The target is a UPF0147 family protein from Candidatus Woesearchaeota archaeon, and the sequence shown may be only one domain of it. The binder is a nanobody, a single antibody domain that reaches its target mainly through three loops, CDR1, CDR2 and CDR3. Every structure and every outcome described here was computed by a structure prediction model, and none has been tested in the laboratory. Residues are numbered sequentially along each chain as shown, not by an antibody numbering scheme.

Target sequence: MIAKLQENINEILKALASLKEDESVPKNIRAKIEEIIVILNEDSDISGKVGKSLHTLDEVSEDLNIQPFIRTQIWNITSMLEKLNH
Starting binder sequence: QVQLQESGGGLVQAGGSLRLSCAASGRIDSSYIMGWFRQAPGKEREFVAAIQWSRGRTNYADSVKGRFTISRDNAKNTVYLQMNSLKPEDTAVYYCAAGFILLPGSSHSYWGQGTQVTVSS

Modelled complex:
């Protein structure tokens, strides 16, 4: 179970890194993505990291100017994180 | 690793319909998104539609919303794009994509070879 959770976090980190480096993603959104990368790399309990990360993603979701393409990626990352809190 | 194969493209008159299929082989993670991008000559590849593999949530580009419908059949590892009310500006090569993210330059996204859709006036 713990190894599976860490595998899932690693896949989320890979997706976040890709979004952070994509120039089509607005600068303020990339900054929030970096915050989440930092949070998920903390040496702390997974549930706490997931909760903080989801809160930060809510802030991204409030940006009404996000293109549908970017919004789709945020939705999927959110879904992946929510599965970890099962 | 996932391999994607598109089918269903072709020539159609404006106002017509086409249904594209994308069959995936290999392992599809339940957290994957699958979707469609298109690229017209001289333009960059643009997002068309995406569907979450497990939850079925969809999203569409504004230019196709109301005319195109994405769907999936999890048992067949296949995603579909129903394209109605086609316009000449829909003419493009349509690419299927799959992964945890759908970014054209990312090594974490898998892409098909594309299928041509041509809409004549």
């Amino acid at each position: 179970m713990i190894a599976k959770l860490q595998e899932n976090i690693n896949e989320i980190l890979k997706a976040l890194a890709s979004l952070k480096e994509d120039e089509s993603v607005p600068k303020n959104i990339r900054a929030k993505i970096e915050e989440i990368i930092v949070i998920l790399n903390e040496d702390s309990d997974i549930s706490g990291k997931v909760g903080k990360s989801l809160h930060t993603l809510d802030e991204v979701s409030e940006d009404l100017n996000i293109q549908p393409f970017i919004r789709t990626q945020i939705w999927n990352i959110t879904s992946m994180l929510e599965k970890l809190n099962h | 690793q996932v391999q994607l194969q598109e089918s269903g493209g072709g020539l159609v008159q404006a106002g017509g319909s086409l249904r594209l299929s994308c069959a995936a082989s290999g392992r599809i993670d339940s957290s994957y998104i699958m979707g469609w991008f298109r690229q017209a000559p001289g333009k960059e590849r643009e997002f068309v539609a995406a569907i979450q593999w497990s939850r079925g949530r969809t999203n569409y580009a504004d230019s196709v919303k109301g005319r195109f419908t994405i769907s999936r059949d999890n048992a067949k590892n296949t995603v579909y794009l129903q394209m109605n009310s086609l316009k000449p500006e829909d003419t493009a090569v349509y690419y299927c994509a799959a992964g945890f993210i759908l970014l054209p330059g990312s090594s974490h996204s898998y892409w098909g070879q594309g299928t041509q859709v041509t809409v004549s006036s």

The modelled site lay mostly on the target's helices. It mixed greasy residues (Leu19, Phe69, Trp75, Met80) with polar and charged ones (Glu11, Lys14, Thr72, Gln73, Asn76, Ser79, Lys83). In the starting model, the binder's CDR1 sat near the target's Asn76 and Lys83, CDR2 near Thr72, Trp75 and Ser79, and CDR3 ran along Glu11, Ala15, Ser18 and Leu19. Two binder framework residues, Phe37 and Phe47, packed on the target's Phe69. This design was the first lead, and each trial changed two binder residues of the current lead.

The first trial made the edits F100Y and I101M in CDR3. The binder's Phe100 packed on the target's Glu11 and Met80, and its backbone hydrogen-bonded to Asn76; the binder's Ile101 packed on Ala15 and Gln73. The variant was inferior by the score, so the starting design remained the current lead. The model could not place the new side chains reliably, so their contacts are unknown. Tyrosine adds a polar hydroxyl to a ring that had rested partly on greasy Met80, which may have cost something, but methionine changed at the same time.

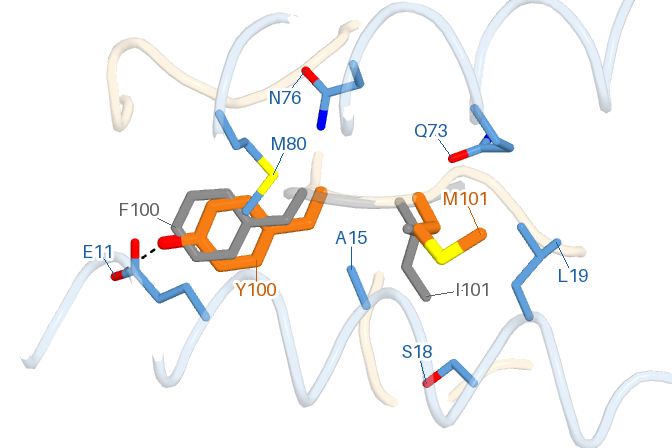
Close-up of F100Y and I101M, old side chains gray and new ones orange, with the target's Glu11, Ala15, Ser18, Leu19, Gln73, Asn76 and Met80 in blue. Each close-up shows one of several predicted models, with close polar atoms joined by dashes; some don't hold up in repeat predictions, and the text doesn't count them.

The second trial turned to CDR2 with A50Y and S54E. The binder's Ala50 made only slight contact with the target's Thr72, and its Ser54 only slight contact with Lys83. Predicted affinity decreased, and the lead stayed as it was. No dependable placement came back for either new residue. Both are larger than what they replaced, and crowding is a possible reason.

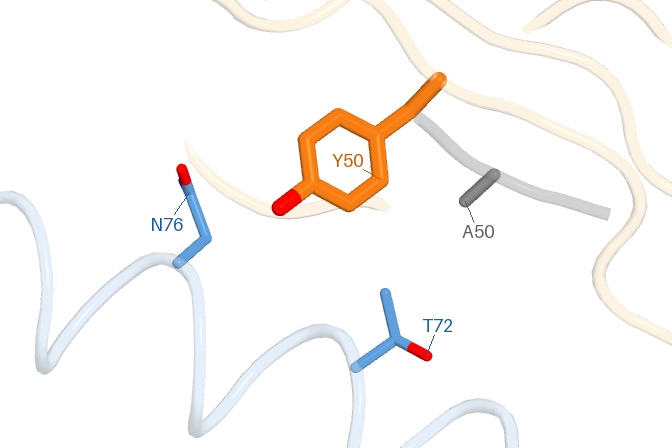
Close-up of A50Y with the target's Thr72 and Asn76.

Next came I33T in CDR1 with F100R in CDR3. The binder's Ile33 packed on the target's Thr72 and Asn76, while Phe100 had the contacts already described. By the score this pair was inferior to the current lead, which was kept. The interface could not be modelled with confidence. Arginine puts a positive charge where a nonpolar ring had been, a likely penalty, though threonine's smaller, more polar side chain may have contributed.

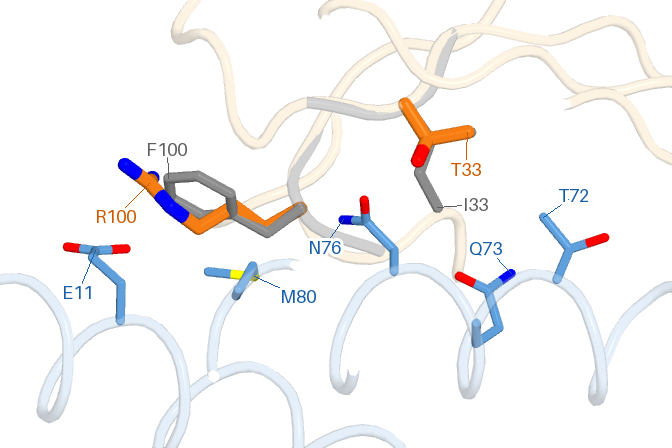
Close-up of F100R and I33T, with the variant laid onto the earlier design's pose and the target's Glu11, Thr72, Gln73, Asn76 and Met80 drawn.

The fourth trial paired S31W in CDR1 with R57Y in CDR2. The binder's Ser31 hydrogen-bonded to the target's Lys83 through its side chain and to Asn76 through its backbone; the binder's Arg57 packed on Trp75. The outcome was a plain decrease in predicted affinity, and the lead did not change. Again the new contacts could not be read. Tryptophan is far bulkier than serine and may not have fitted, but the two edits cannot be separated.

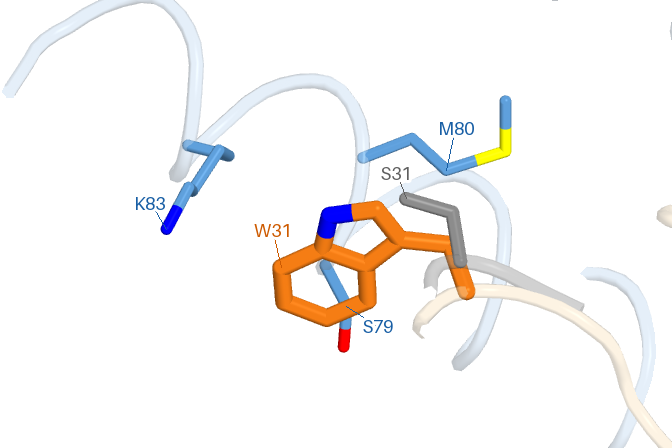
Close-up of S31W with the target's Ser79, Met80 and Lys83.

The fifth trial joined I33V to F100Y, touching the same two binder positions as the third, Ile33 against Thr72 and Asn76 and Phe100 against Glu11 and Met80. The variant was inferior by the score and was set aside. Its pose, too, was uncertain. Valine is slightly smaller than isoleucine and tyrosine more polar than phenylalanine; either change could have weakened the modelled packing.

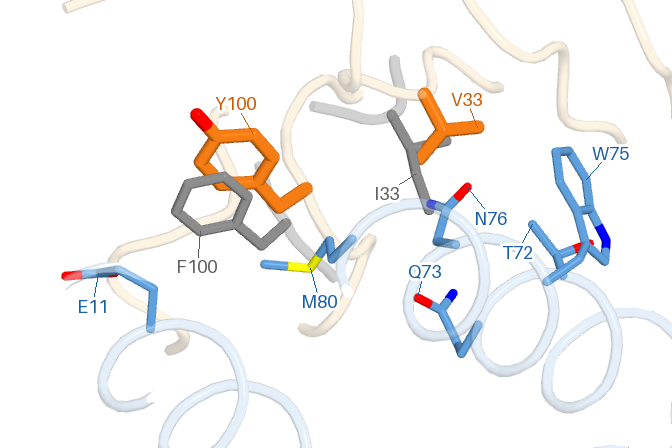
Close-up of F100Y and I33V with the target's Glu11, Thr72, Gln73, Trp75, Asn76 and Met80.

The sixth trial edited two binder residues with no steady contact to the target: W53L in CDR2 and G105S in CDR3. This variant was superior by the score and became the current lead. Leu53 still made no steady contact, and Ser105 came only lightly against the target's Asp22. These contacts do not explain the gain, and neither edit can claim it alone.

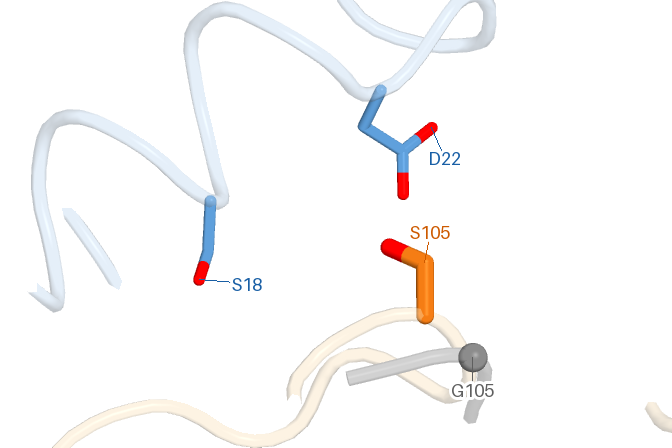
Close-up of G105S with the target's Ser18 and Asp22.

The seventh trial, built on that lead, combined Q52L in CDR2 with I101V in CDR3. The binder's Gln52 now hydrogen-bonded to the target's Asn76 and Ser79, and Ile101 packed on Ala15, Leu19 and Gln73. Predicted affinity increased, and the pair was carried forward. Leu52 packed on Trp75 and Asn76, while Val101 kept Ala15 and Leu19 but gave up Gln73. Elsewhere, the binder's Ser54 gained a hydrogen bond to Ser79, and its Arg55 lost a salt bridge with Glu82. Leucine's nonpolar side chain probably suits the face of Trp75 well, though valine's share is unknown.

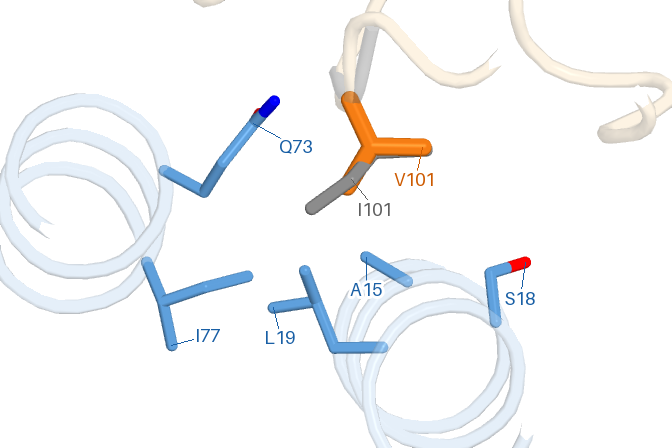
Close-up of I101V with the target's Ala15, Ser18, Leu19, Gln73 and Ile77.

The eighth trial made S54T in CDR2 and L103E in CDR3. The binder's Ser54 held its hydrogen bond to Ser79, and Leu103 packed on the target's Ser18, Leu19, Asp22 and Phe69. The score was far inferior, and the lead stood. No reliable contacts were available for the new residues. Glutamate would bring a negative charge into a largely greasy patch that also holds negatively charged Asp22, a likely source of trouble, with threonine's part unresolved.

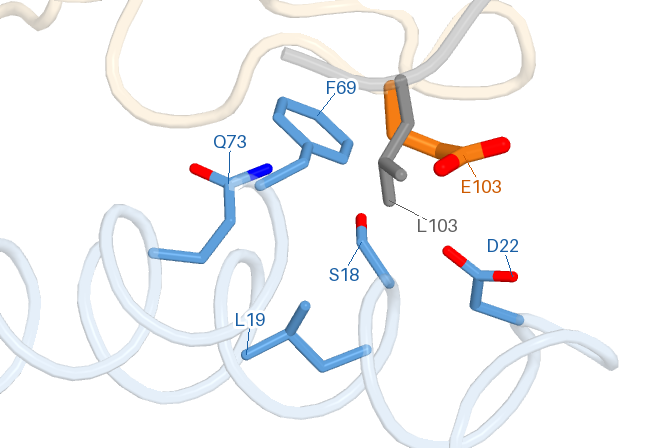
Close-up of L103E with the target's Ser18, Leu19, Asp22, Phe69 and Gln73.

The ninth trial tested Y32S in CDR1 with L102Y in CDR3. The binder's Tyr32 had only a slight contact with the target's Asn76, and Leu102 hydrogen-bonded to Gln73 through its backbone. Predicted affinity fell sharply, so nothing was carried forward. The model gave no trustworthy pose. The lead's modest contacts at these positions do not explain so large a drop.

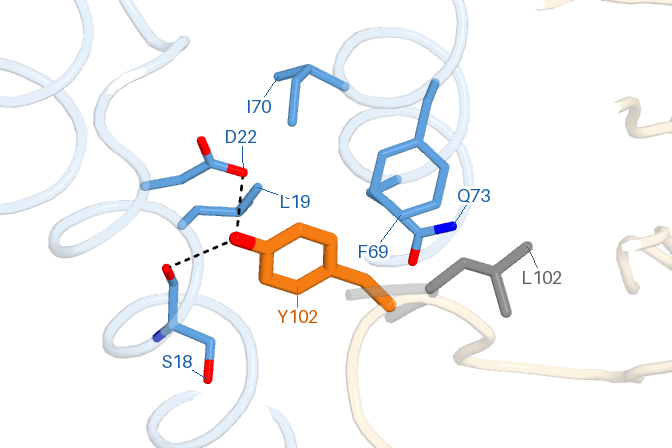
Close-up of L102Y with the target's Ser18, Leu19, Asp22, Phe69, Ile70 and Gln73.

The tenth trial set S31A in CDR1 beside L52Q in CDR2, the latter restoring the starting residue. Ser31 bonded to the target's Lys83 and, by its backbone, to Asn76; Leu52 packed on Trp75 and Asn76. The result was inferior to the current lead, which remained. Ala31 kept only the backbone bond. Gln52 regained its hydrogen bonds to Asn76 and Ser79, and the binder's Arg55 its salt bridge with Glu82, but Ser54 lost its bond to Ser79 and Ile33 its packing on Gln73. Exchanging nonpolar contact with Trp75 for polar contacts was perhaps a poor trade, although S31A may share the blame.

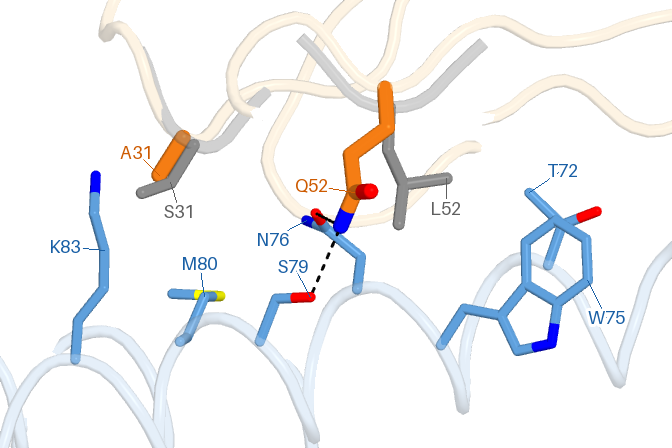
Close-up of L52Q and S31A with the target's Thr72, Trp75, Asn76, Ser79, Met80 and Lys83.

The eleventh trial introduced S30Y in CDR1 and S54K in CDR2. The binder's Ser30 lay loosely near the target's Lys83, and Ser54 hydrogen-bonded to Ser79. Predicted affinity decreased by a large margin, leaving the lead in place. The new side chains had no dependable placement. Lysine is longer than serine and carries the same charge as nearby Lys83, so crowding or repulsion is plausible.

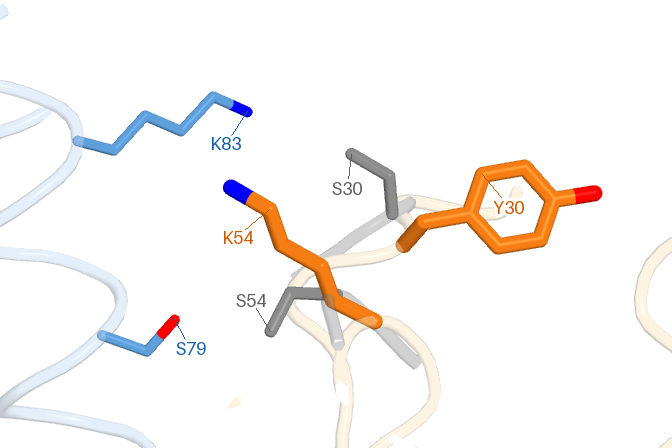
Close-up of S54K and S30Y with the target's Ser79 and Lys83.

The twelfth trial shortened two binder side chains, with L52A in CDR2 and S106G in CDR3. Leu52 packed on the target's Trp75 and Asn76, and Ser106 hydrogen-bonded to Ser18. This variant was far inferior by the score and was dropped. Its contacts could not be judged. Alanine offers much less surface to Trp75, and glycine has no side chain to bond with Ser18, so either loss might matter.

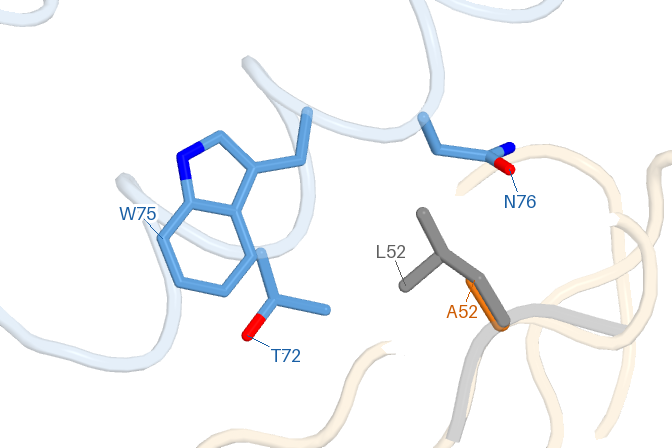
Close-up of L52A with the target's Thr72, Trp75 and Asn76.

The thirteenth trial made N59L in CDR2 and V101G in CDR3. The binder's Asn59 hydrogen-bonded to Thr72 and to the backbone of Pro68, and packed on Pro68 and Trp75; Val101 packed on Ala15 and Leu19. Predicted affinity dropped steeply, and the lead was unchanged. No confident interface emerged. Leucine's side chain cannot form Asn59's hydrogen bonds, and glycine cannot replace valine's packing; the trial does not show which counted more.

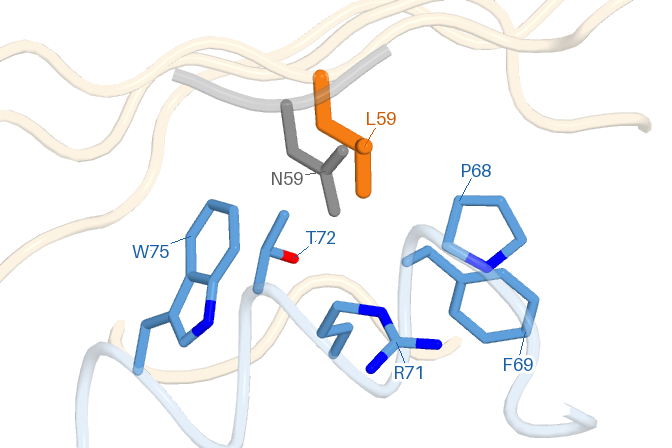
Close-up of N59L with the target's Pro68, Phe69, Arg71, Thr72 and Trp75.

The fourteenth trial returned to two familiar binder positions with S31N in CDR1 and F100I in CDR3. Ser31 bonded to the target's Lys83 and, through its backbone, to Asn76; Phe100 packed on Glu11 and Met80, with its own backbone bond to Asn76. The pair was superior by the score and became the current lead. Both backbone bonds survived. Asn31 gave up Lys83 but packed on Met80, while Ile100 shifted its packing to Lys14 and Ala15, and Val101 no longer packed on Leu19. Isoleucine stays wholly nonpolar, which may suit the spot beside Ala15, but the gain belongs to the pair.

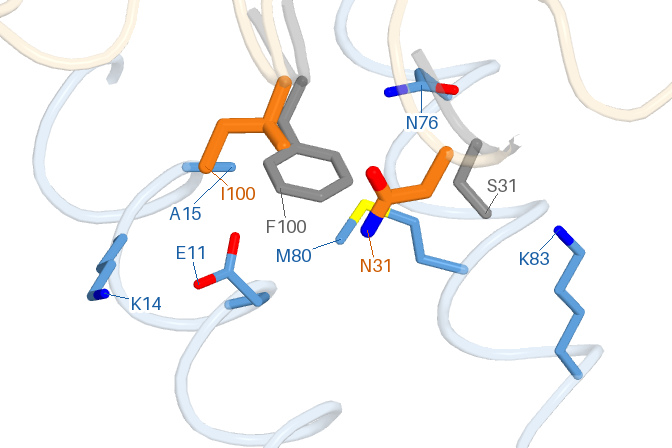
Close-up of F100I and S31N with the target's Glu11, Lys14, Ala15, Asn76, Met80 and Lys83.

The fifteenth trial tried N31I in CDR1 and L53W in CDR2, the second restoring the starting tryptophan. Asn31 had its backbone bond to the target's Asn76 and its packing on Met80; Leu53 had no steady contact. Predicted affinity decreased, and the lead was retained. Neither Ile31 nor Trp53 held a steady contact. The binder's Tyr32 gained packing on Glu11 and Met80, but Ile33 lost Gln73. Losing both of residue 31's contacts is the likeliest cost, though L53W could have added to it.

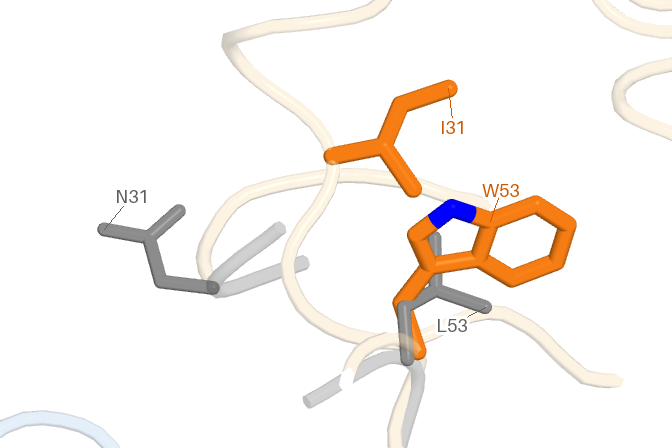
Close-up of N31I and L53W, with the old binder laid onto the new pose and no target residue close enough to be drawn.

The sixteenth trial combined S54T in CDR2 with V101A in CDR3. Ser54 hydrogen-bonded to the target's Ser79, and Val101 packed on Ala15. The variant was far inferior by the score, and the lead was kept. Its pose could not be trusted. Alanine is smaller than valine and would probably pack less well, while threonine is bulkier than serine; both may have contributed.

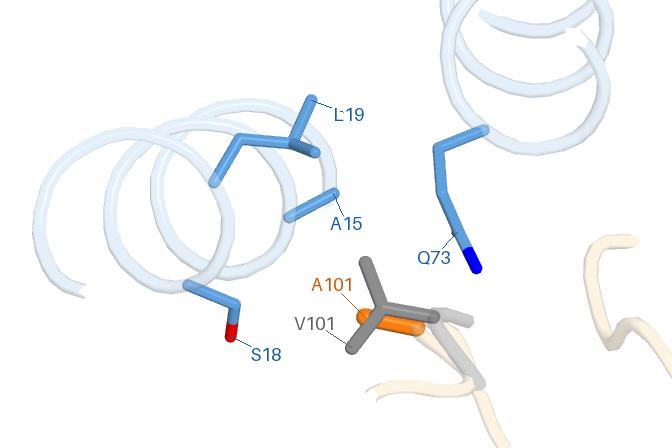
Close-up of V101A with the target's Ala15, Ser18, Leu19 and Gln73.

The best design overall was therefore the lead from the fourteenth trial, which carries S31N, Q52L, W53L, F100I, I101V and G105S. By the score it was far superior to the starting design, and its predicted interface is held with moderate confidence.

Final binder sequence: QVQLQESGGGLVQAGGSLRLSCAASGRIDSNYIMGWFRQAPGKEREFVAAILLSRGRTNYADSVKGRFTISRDNAKNTVYLQMNSLKPEDTAVYYCAAGIVLLPSSSHSYWGQGTQVTVSS

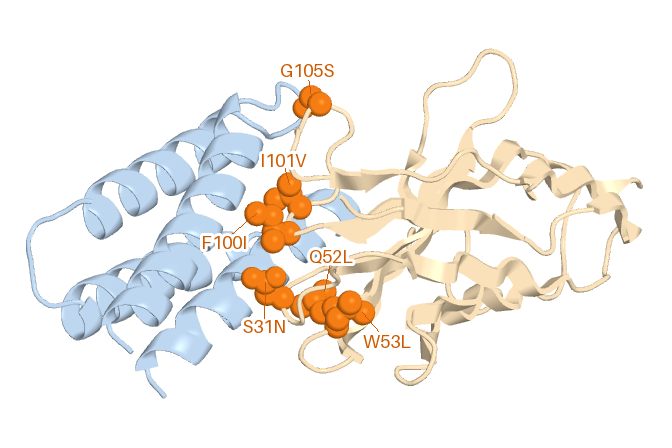
The whole final complex, target pale blue and binder pale orange, with the side chains that differ from the start shown as orange spheres.

Taken together, the predictions favor a binder that lays nonpolar side chains against the target's greasy patches and keeps a few well-placed polar groups between them. In CDR3, binder position 103 favors leucine against the target's Leu19 and Phe69, and a negative charge there looks unwise. Position 101 favors a mid-sized branched side chain beside Ala15: valine was kept, while methionine, alanine and glycine all appeared in losing pairs. Position 100 favors a nonpolar residue, with isoleucine in the best design and tyrosine and arginine in weaker ones. Serine at 106 is worth keeping for its modelled bond to Ser18.

In CDR2, position 52 favors leucine against Trp75 over glutamine or alanine. Position 59 favors asparagine, which bonds to Thr72 and the backbone of Pro68. Position 54 favors small serine, since glutamate, lysine and threonine all came with losses. In CDR1, position 31 favors a modest polar residue, asparagine ahead of serine, over tryptophan, alanine or isoleucine, and isoleucine at 33 is best left alone. The backbone bonds from positions 31 and 100 to Asn76, and from 102 to Gln73, also seem worth protecting.

Every edit was tried alongside another, so these are preferences rather than proven single effects. The gain that came with W53L and G105S is a reminder that visible contacts do not account for everything.